# Interface mutations in a minibinder against an HTH marR-type domain-containing protein

## The starting design and its binding site

The starting design is a helical minibinder of 71 residues, modelled against an HTH marR-type domain-containing protein. All structures, and all gains, losses and neutral effects described here, are computed rather than measured.

Target sequence: MLHAPTEQTEPNGELRDPLLLDNQLCYALYAAAHRMTKSYRPMLERMGLTYPQYLVLLVLWETDGVTVSEIGRRLRLDSGTLTPVLKRLETAGFVVRSRRRTDEREVEVSVTASGRALREEALAVRQSVMCQLHMTEPEIQAMRADLNALIENLSIVP

Starting binder sequence: ATLEEVFNAAFMLANAADGNEDYERVVRLVRRFVSGDRSVYDEIMRRLYELEKDERFREEVRYLISLLESL

Structure prediction before any mutation:
């Protein structure tokens, strides 16, 4: 058994056993995502942030004063999932939420001075995590492009 | 509710409660559920009702319960 995993393909390029765990793209993606979020944990805890809160701030640092719906579009999350995250960010003093004058059904989210100040620490977090990858920036961007293409392919059947 | 919404809510909850094994276990069960193992539904619900007692993530837990019930 221990010797079999090194012979993944037949001479014609087909997988010897497509159901081996090492051949499962879905598991590779799951494991990679889990390890990546764990890599952020120590620094985010020091910043007083959870990973979901960090993702929301990344969106807001790009474009402040956007609706909850737009944050959801960017993160591919529904508003019910986002609402508790936003409430906790507001309680922590990092964002404010307000209803828009033009449409009270829309909730606008803006960063506070405290939330904006966290951006510098976030740059250090990103650099620390990226160093652990042992990859160049072009390699990271190529991987991101491949992952985005995968997402687009799977989105054709929602 | 869709299975994608269920998974996303569970994933975000576990990441918010990072390091808490009880929440991580729920995400693992939800992954099995959305991947076709419907037999774990009752265990997921039982664990979520217990987690609802934790005020830190009560809203997230309640939302996930509502998604699962609306499948």
């Amino acid at each position: 058994m221990l010797h079999a995993p090194t012979e993944q393909t037949e001479p014609n390029g087909e997988l010897r056993d497509p159901l081996l765990l090492d051949n499962q793209l879905c598991y590779a993606l799951y494991a990679a995502a889990h390890r990546m979020t764990k890599s952020y944990r120590p620094m985010l805890e020091r910043m007083g942030l959870t990973y979901p809160q960090y993702l929301v701030l990344l969106v807001l640092w790009e474009t402040d004063g956007v609706t909850v719906s737009e944050i959801g579009r960017r993160l591919r999350l529904d508003s019910g999932t986002l609402t508790p995250v936003l409430k906790r960010l507001e309680t922590a003093g990092f964002v404010v939420r307000s209803r828009r004058r033009t449409d009270e059904r829309e909730v606008e989210v803006s960063v506070t001075a405290s939330g904006r100040a966290l951006r510098e620490e976030a740059l250090a977090v990103r650099q620390s995590v990226m160093c652990q990858l042992h990859m160049t920036e072009p390699e990271i961007q190529a991987m991101r492009a491949d992952l985005n293409a995968l997402i687009e392919n799977l989105s054709i059947v929602p | 509710a869709t299975l994608e919404e269920v998974f996303n809510a569970a994933f975000m909850l576990a990441n918010a409660a990072d390091g808490n094994e009880d929440y991580e276990r729920v995400v693992r069960l939800v992954r099995r559920f959305v991947s076709g193992d419907r037999s774990v539904y009752d265990e997921i619900m039982r664990r979520l009702y217990e987690l609802e007692k934790d005020e830190r993530f009560r809203e997230e837990v309640r939302y996930l319960i509502s998604l699962l019930e609306s499948l």

On binder helix 1, Met12 lies against target Pro52, Leu77 and Thr81, while Asn8 hydrogen-bonds to the backbone of target Arg76. Helix 2 reaches target Tyr30 and Lys38. Helix 4 and the loop before it face the target stretch from Asp78 to Arg88. Each trial is compared with the parent, meaning the best design so far.

## Helix 4 and the surrounding contacts

Trial 1. If p.Tyr63Phe is introduced, the predicted result is severely impaired binding. In the parent, Tyr63 of helix 4 rests against target Asp78, Gly80 and Thr81 and hydrogen-bonds to Asp78. The variant cannot be placed reliably on the target. Phenylalanine lacks only the hydroxyl, which suggests that this hydrogen bond matters.

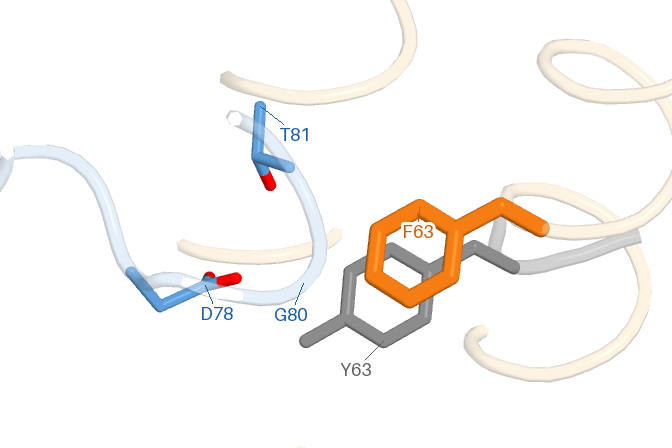
Binder p.Tyr63Phe, with the old side chain in gray, the new one in orange, and target Asp78, Gly80 and Thr81 in blue. Here and below, any dashes link polar atoms that lie close in one sampled model; the text goes by what most predictions agree on, which may be fewer bonds.

Trial 2. In predicted binding, the p.Phe57Leu variant is essentially unchanged. Either side chain at this loop position only grazes target Arg88, so the ring appears dispensable here. Binder Phe11 picks up a contact with target Ala33, but the mutation is not kept.

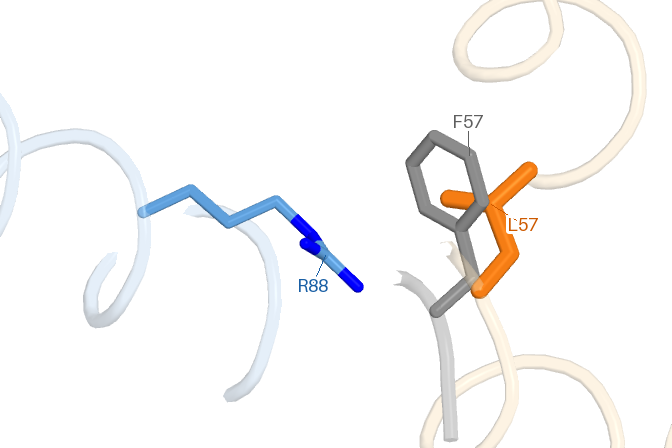
Binder p.Phe57Leu beside target Arg88.

Trial 3. The affinity estimate for p.Tyr63Thr shows a steep decline from the parent. No dependable binding mode emerges. Threonine has a hydroxyl but is probably too short to reach target Asp78 or to cover Gly80 and Thr81 as tyrosine does.

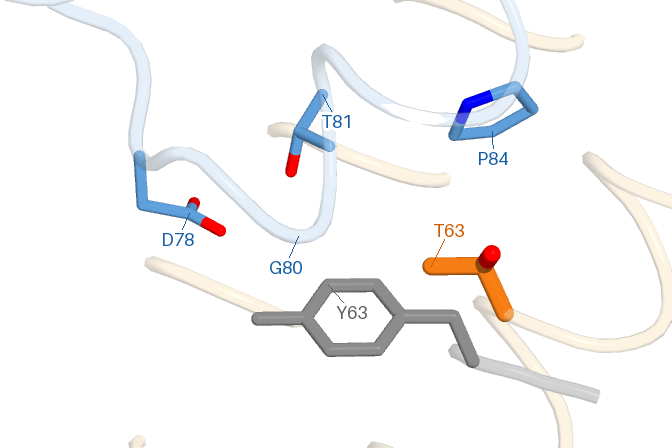
Binder p.Tyr63Thr with target Asp78, Gly80, Thr81 and Pro84.

Trial 4. With p.Gly19Trp and p.Glu59Tyr, the binder is expected to hold the target less avidly. In the parent, loop residue Gly19 just brushes target Arg41, while Glu59 of helix 4 contacts target Pro84 and forms a salt bridge with Lys87. The variant's placement is uncertain, and either the lost charge pair or a bulky ring in the loop could be responsible.

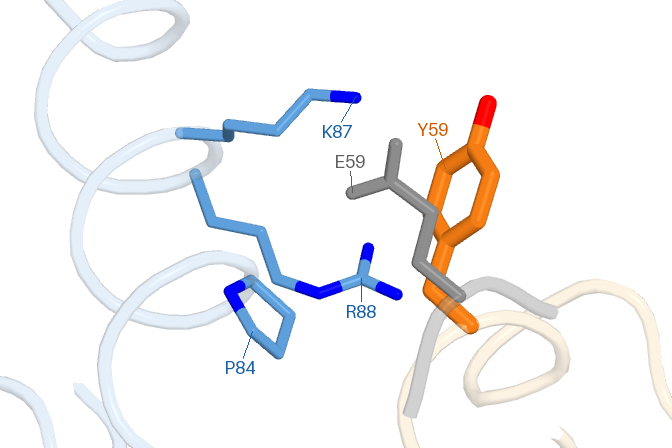
Binder p.Glu59Tyr with target Pro84, Lys87 and Arg88.

Trial 5. Against the parent, p.Asn15Leu with p.Tyr63Asn is predicted to be weaker. Asn15 of helix 1 originally sits against target Tyr51 and Pro52, and the variant has no well-defined position. Removal of binder Tyr63 is a plausible cause given the earlier trials, although the effect of the leucine cannot be separated from it.

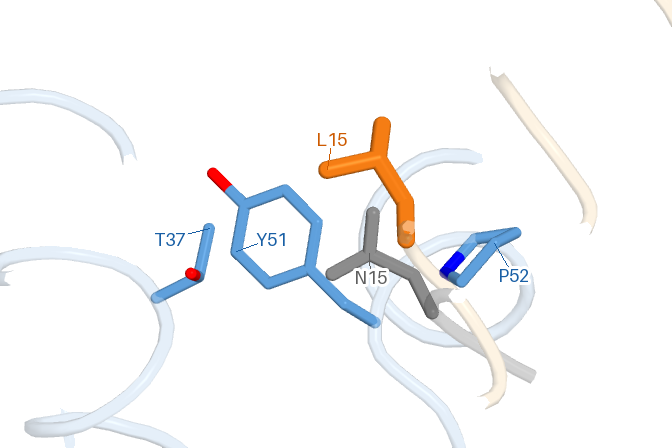
Binder p.Asn15Leu with target Thr37, Tyr51 and Pro52.

Trial 6. If p.Glu60Leu is introduced, modelled binding is impaired. Glu60 of helix 4 leans on target Pro84 and pairs with Arg88, whereas the variant yields no trustworthy complex. Leucine cannot form the salt bridge, which likely accounts for the loss.

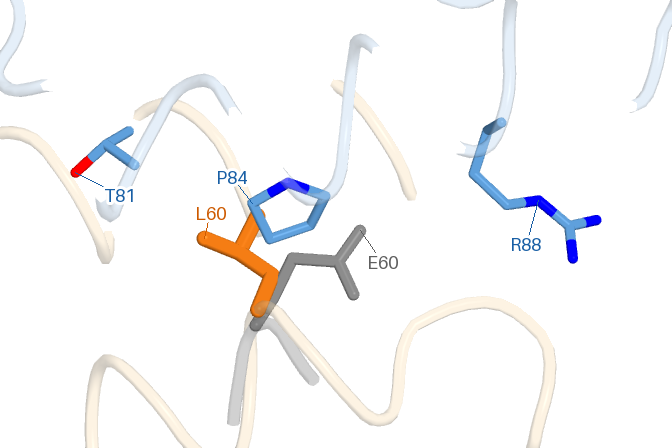
Binder p.Glu60Leu with target Thr81, Pro84 and Arg88.

## Helices 1 and 2 and their connecting loop

Trial 7. In predicted binding, the p.Ala16Glu variant is improved. Ala16 of helix 1 scarcely reaches target Thr50 and Pro52. Glutamate contacts both, along with Val85, and forms a hydrogen bond to Thr50 and a salt bridge with target Arg88. Its length and charge apparently outweigh the lost contact between binder Asn15 and target Tyr51. This variant becomes the parent.

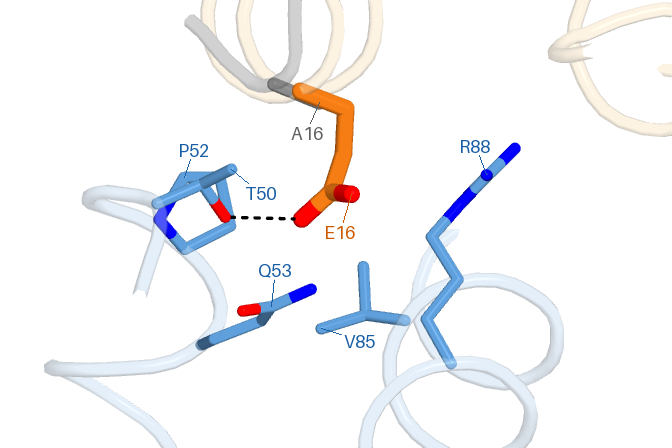
Binder p.Ala16Glu with target Thr50, Pro52, Gln53, Val85 and Arg88.

Trial 8. The affinity estimate for p.Asp18Ala shows no real departure from the parent. Loop residue Asp18 forms a salt bridge with target Arg41 but also lies near the negative charge of target Glu45. Alanine hardly meets either, so losing an attraction and a repulsion together may cancel out. Asp18 stays.

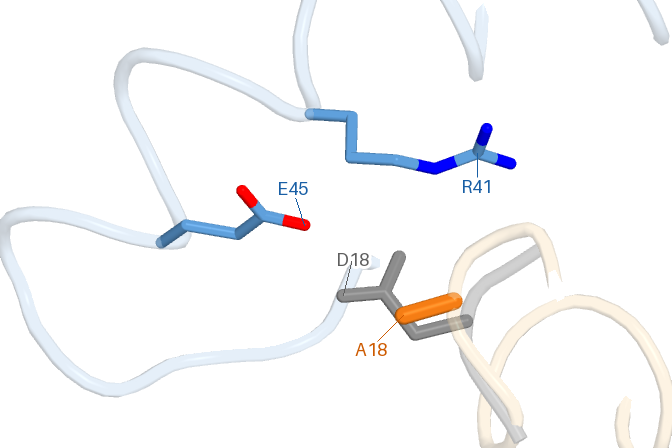
Binder p.Asp18Ala with target Arg41 and Glu45.

Trial 9. With p.Met12Ser and p.Asn15Asp, the binder is expected to hold the target far less avidly. In the parent, Met12 covers target Pro52, Leu77 and Thr81, and Asn15 also meets Pro52. The variant cannot be positioned with confidence. Serine may leave this largely nonpolar patch unfilled, and aspartate brings a charge next to it, but neither mutation is tested alone.

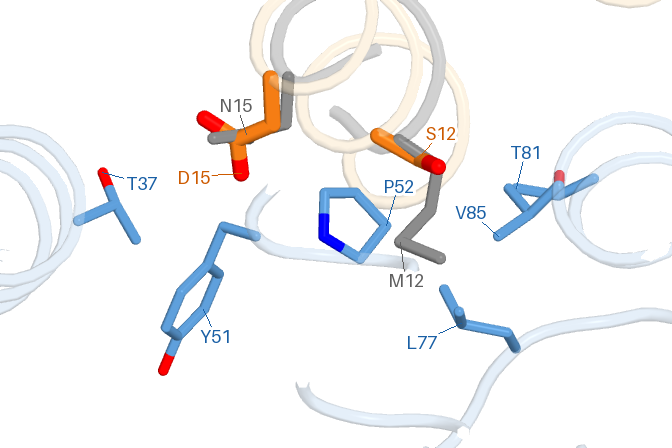
Binder p.Met12Ser and p.Asn15Asp with target Thr37, Tyr51, Pro52, Leu77, Thr81 and Val85.

Trial 10. Against the parent, p.Glu5Gln with p.Val27Asp is predicted to be stronger. On helix 1, Glu5 puts a negative charge close to target Asp78, whereas neutral Gln5 hydrogen-bonds to it. Position 27 of helix 2 makes no persistent target contact before or after, and binder Phe11 gains a contact with target Thr37. Relief of repulsion is a reasonable explanation, though the pairing leaves the credit open. Both mutations are carried forward.

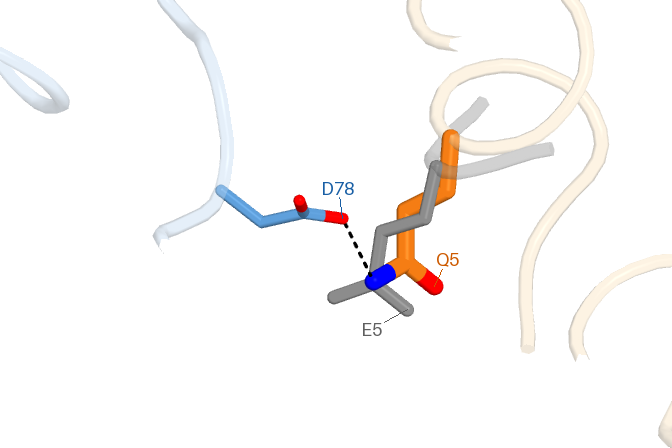
Binder p.Glu5Gln beside target Asp78.

Trial 11. If p.Arg31Phe is introduced, computed binding improves. Arg31 of helix 2 contacts only target Tyr30, while phenylalanine nestles against Cys26, Tyr27 and Tyr30. Binder Phe7 now also meets target Tyr30, and binder Phe11 reaches target Ala33 and His34. An uncharged ring seems to suit this aromatic surface and may help the neighbouring rings settle. The mutation joins the parent.

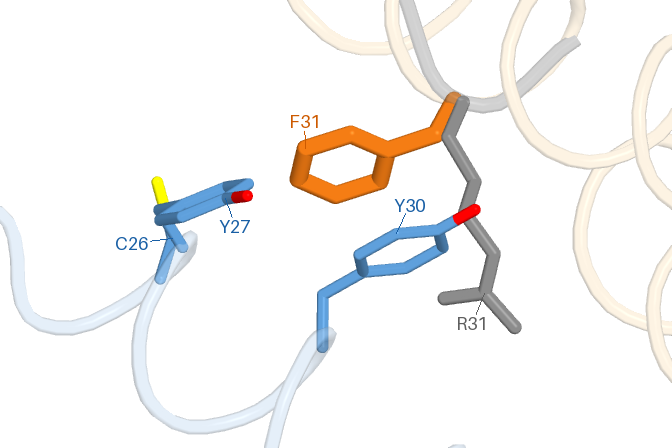
Binder p.Arg31Phe with target Cys26, Tyr27 and Tyr30.

Trial 12. In predicted binding, the p.Gly19Asp variant is about the same. Aspartate turns a glancing loop contact with target Arg41 into a salt bridge. This may add little because binder Asp18 already pairs with that arginine. Gly19 is retained.

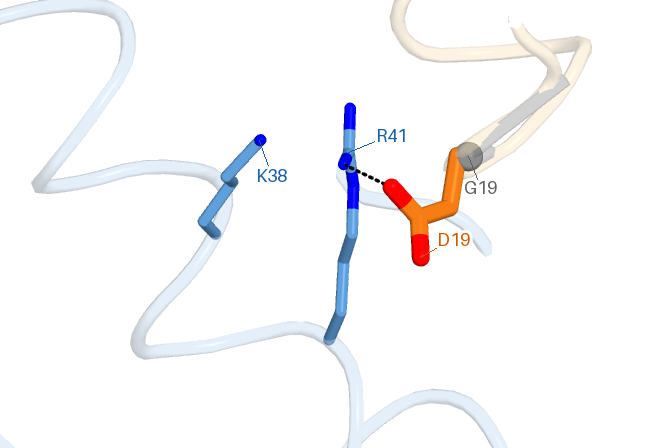
Binder p.Gly19Asp with target Lys38 and Arg41.

## Contacts with target Asp78, Arg41, Lys87 and Arg88

Trial 13. The affinity estimate for p.Tyr63Glu falls far below that of the parent. Glutamate still touches target Gly80 but loses the tyrosine's hydrogen bond to Asp78 and its packing against Asp78 and Thr81. It also sets one carboxylate beside another, which probably adds repulsion.

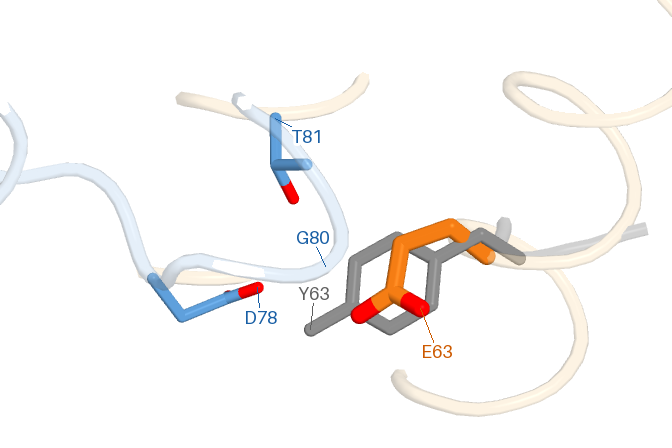
Binder p.Tyr63Glu with target Asp78, Gly80 and Thr81.

Trial 14. With p.Asp18Ala, now made in the current parent, the binder is expected to hold the target much as before. Alanine again gives up the salt bridge to target Arg41 while removing the like charge near Glu45, consistent with an even trade. It is not adopted.

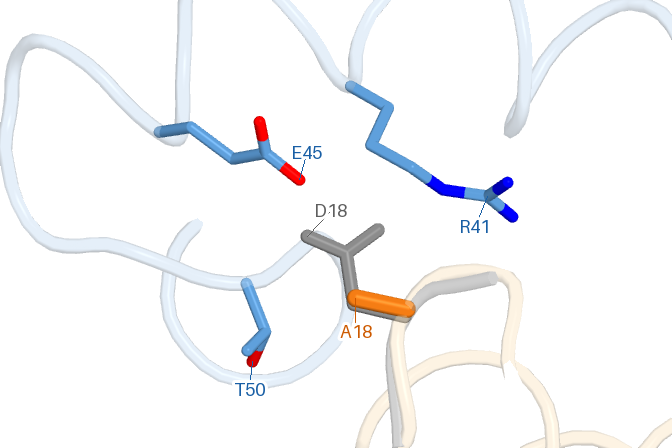
Binder p.Asp18Ala with target Arg41, Glu45 and Thr50.

Trial 15. Against the parent, p.Glu24Asp is predicted to be equivalent. Glu24 of helix 2, paired with target Lys38 at the start, now forms a salt bridge with target Arg41. The shorter aspartate makes no lasting contact, implying that this bridge contributes little. The parent keeps Glu24.

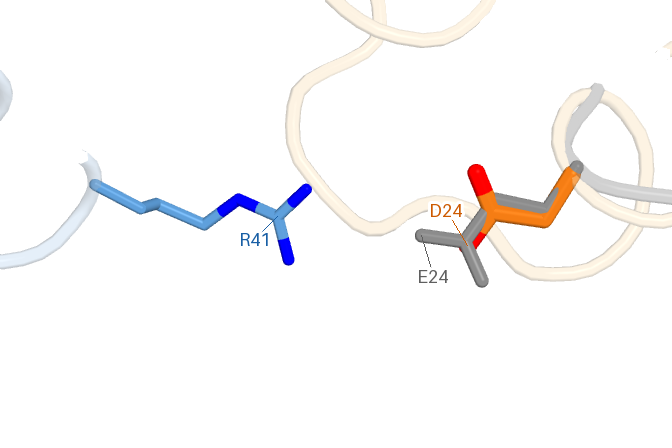
Binder p.Glu24Asp beside target Arg41.

Trial 16. If p.Glu59Met and p.Tyr63Phe are introduced, modelled binding is impaired. Met59 stays against target Pro84 but loses the contact and salt bridge with Lys87. Phe63 lies over target Asp78 and Gly80, without the hydrogen bond or the Thr81 contact, while binder Gln5 gains packing against Asp78. Either lost polar interaction could contribute to the decline.

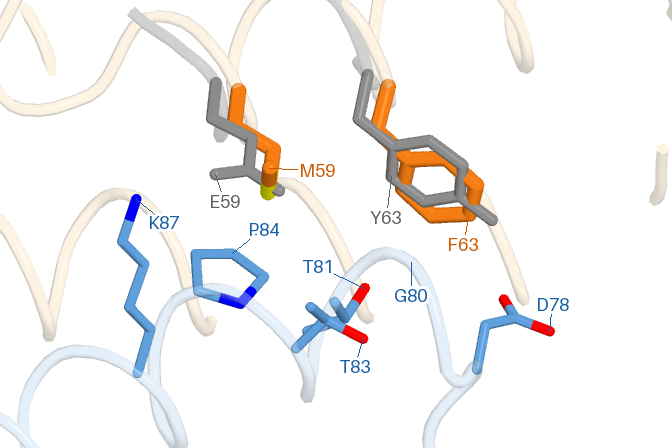
Binder p.Glu59Met and p.Tyr63Phe with target Asp78, Gly80, Thr81, Thr83, Pro84 and Lys87.

Trial 17. In predicted binding, the p.Glu60Asp variant is improved. Both acids rest on target Pro84 and form a salt bridge with Arg88, so the contacts do not explain the gain. Unlike the leucine tried here, aspartate preserves the charge. This variant becomes the parent.

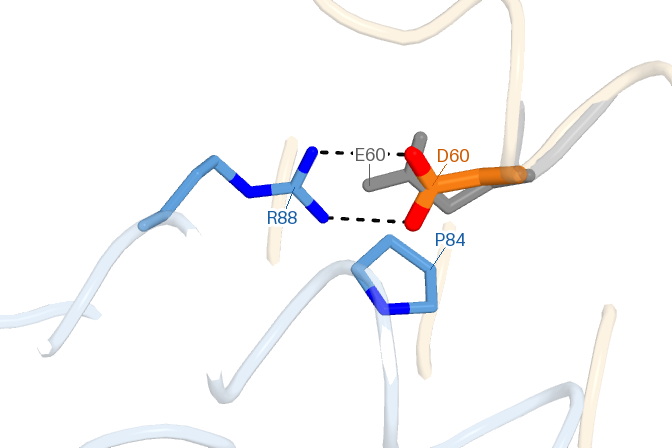
Binder p.Glu60Asp with target Pro84 and Arg88.

Trial 18. The affinity estimate for p.Arg56Glu shows a large decline from the parent. Loop residue Arg56 hydrogen-bonds through its backbone to target Arg88, and the variant has no reliable placement. Glutamate could make the same backbone bond, so that contact alone does not explain the result. Reversing the charge near binder Glu59 and Asp60 might disturb the loop.

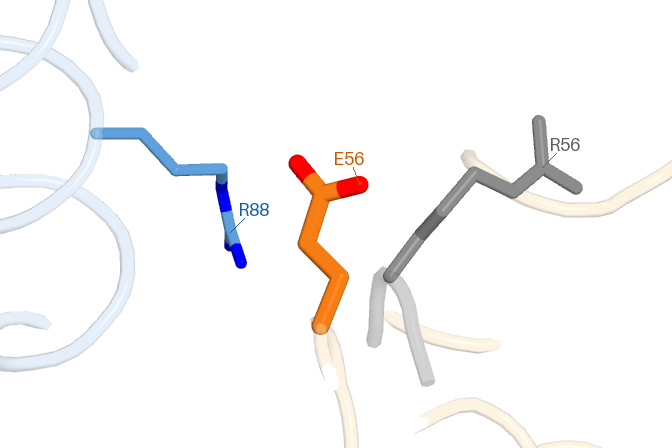
Binder p.Arg56Glu, superimposed on the parent's pose, beside target Arg88.

## The interface as a whole

The best design is that of trial 17, which carries p.Glu5Gln, p.Ala16Glu, p.Val27Asp, p.Arg31Phe and p.Glu60Asp. It is predicted to bind far better than the starting design, with a confidently modelled interface. In this complex, binder Asp27 hydrogen-bonds to target Tyr30 and His34, binder Asn15 to target Thr37, and binder Glu16 to target Gln53 as well as Thr50.

Final binder sequence: ATLEQVFNAAFMLANEADGNEDYERVDRLVFRFVSGDRSVYDEIMRRLYELEKDERFREDVRYLISLLESL

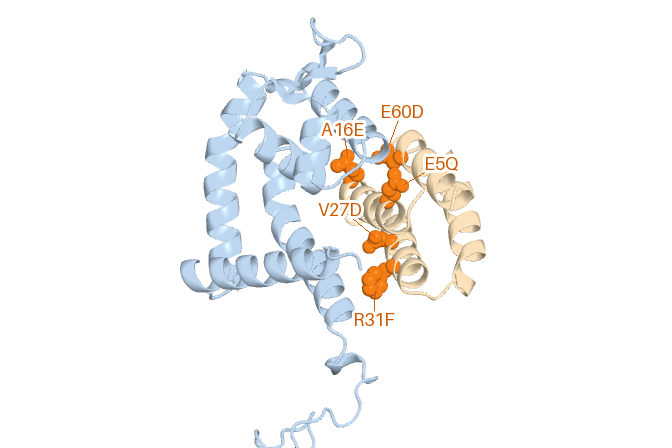
The final complex, with the target in pale blue, the binder in pale orange, and side chains that differ from the start as orange spheres.

The predictions favor nonpolar side chains on two target patches: binder Met12 over target Pro52, Leu77 and Thr81, and binder Phe7, Phe11 and Phe31 along the target helix from Cys26 to Thr37. Near target Asp78 they favor neutral hydrogen-bond donors, above all binder Tyr63, with Gln5 supported only as part of a pair. Target Arg88 is best met by acids, namely binder Glu16 and Asp60, and binder Glu59 probably serves target Lys87 similarly. Binder positions 18, 19 and 24, around target Arg41, tolerate the substitutions tried.

On these predictions, the changes to avoid in the binder are replacing Tyr63, placing an acid beside target Asp78, exchanging the acid at position 60 for leucine, reversing the charge of Arg56, and combining a small polar residue at position 12 with an acid at position 15.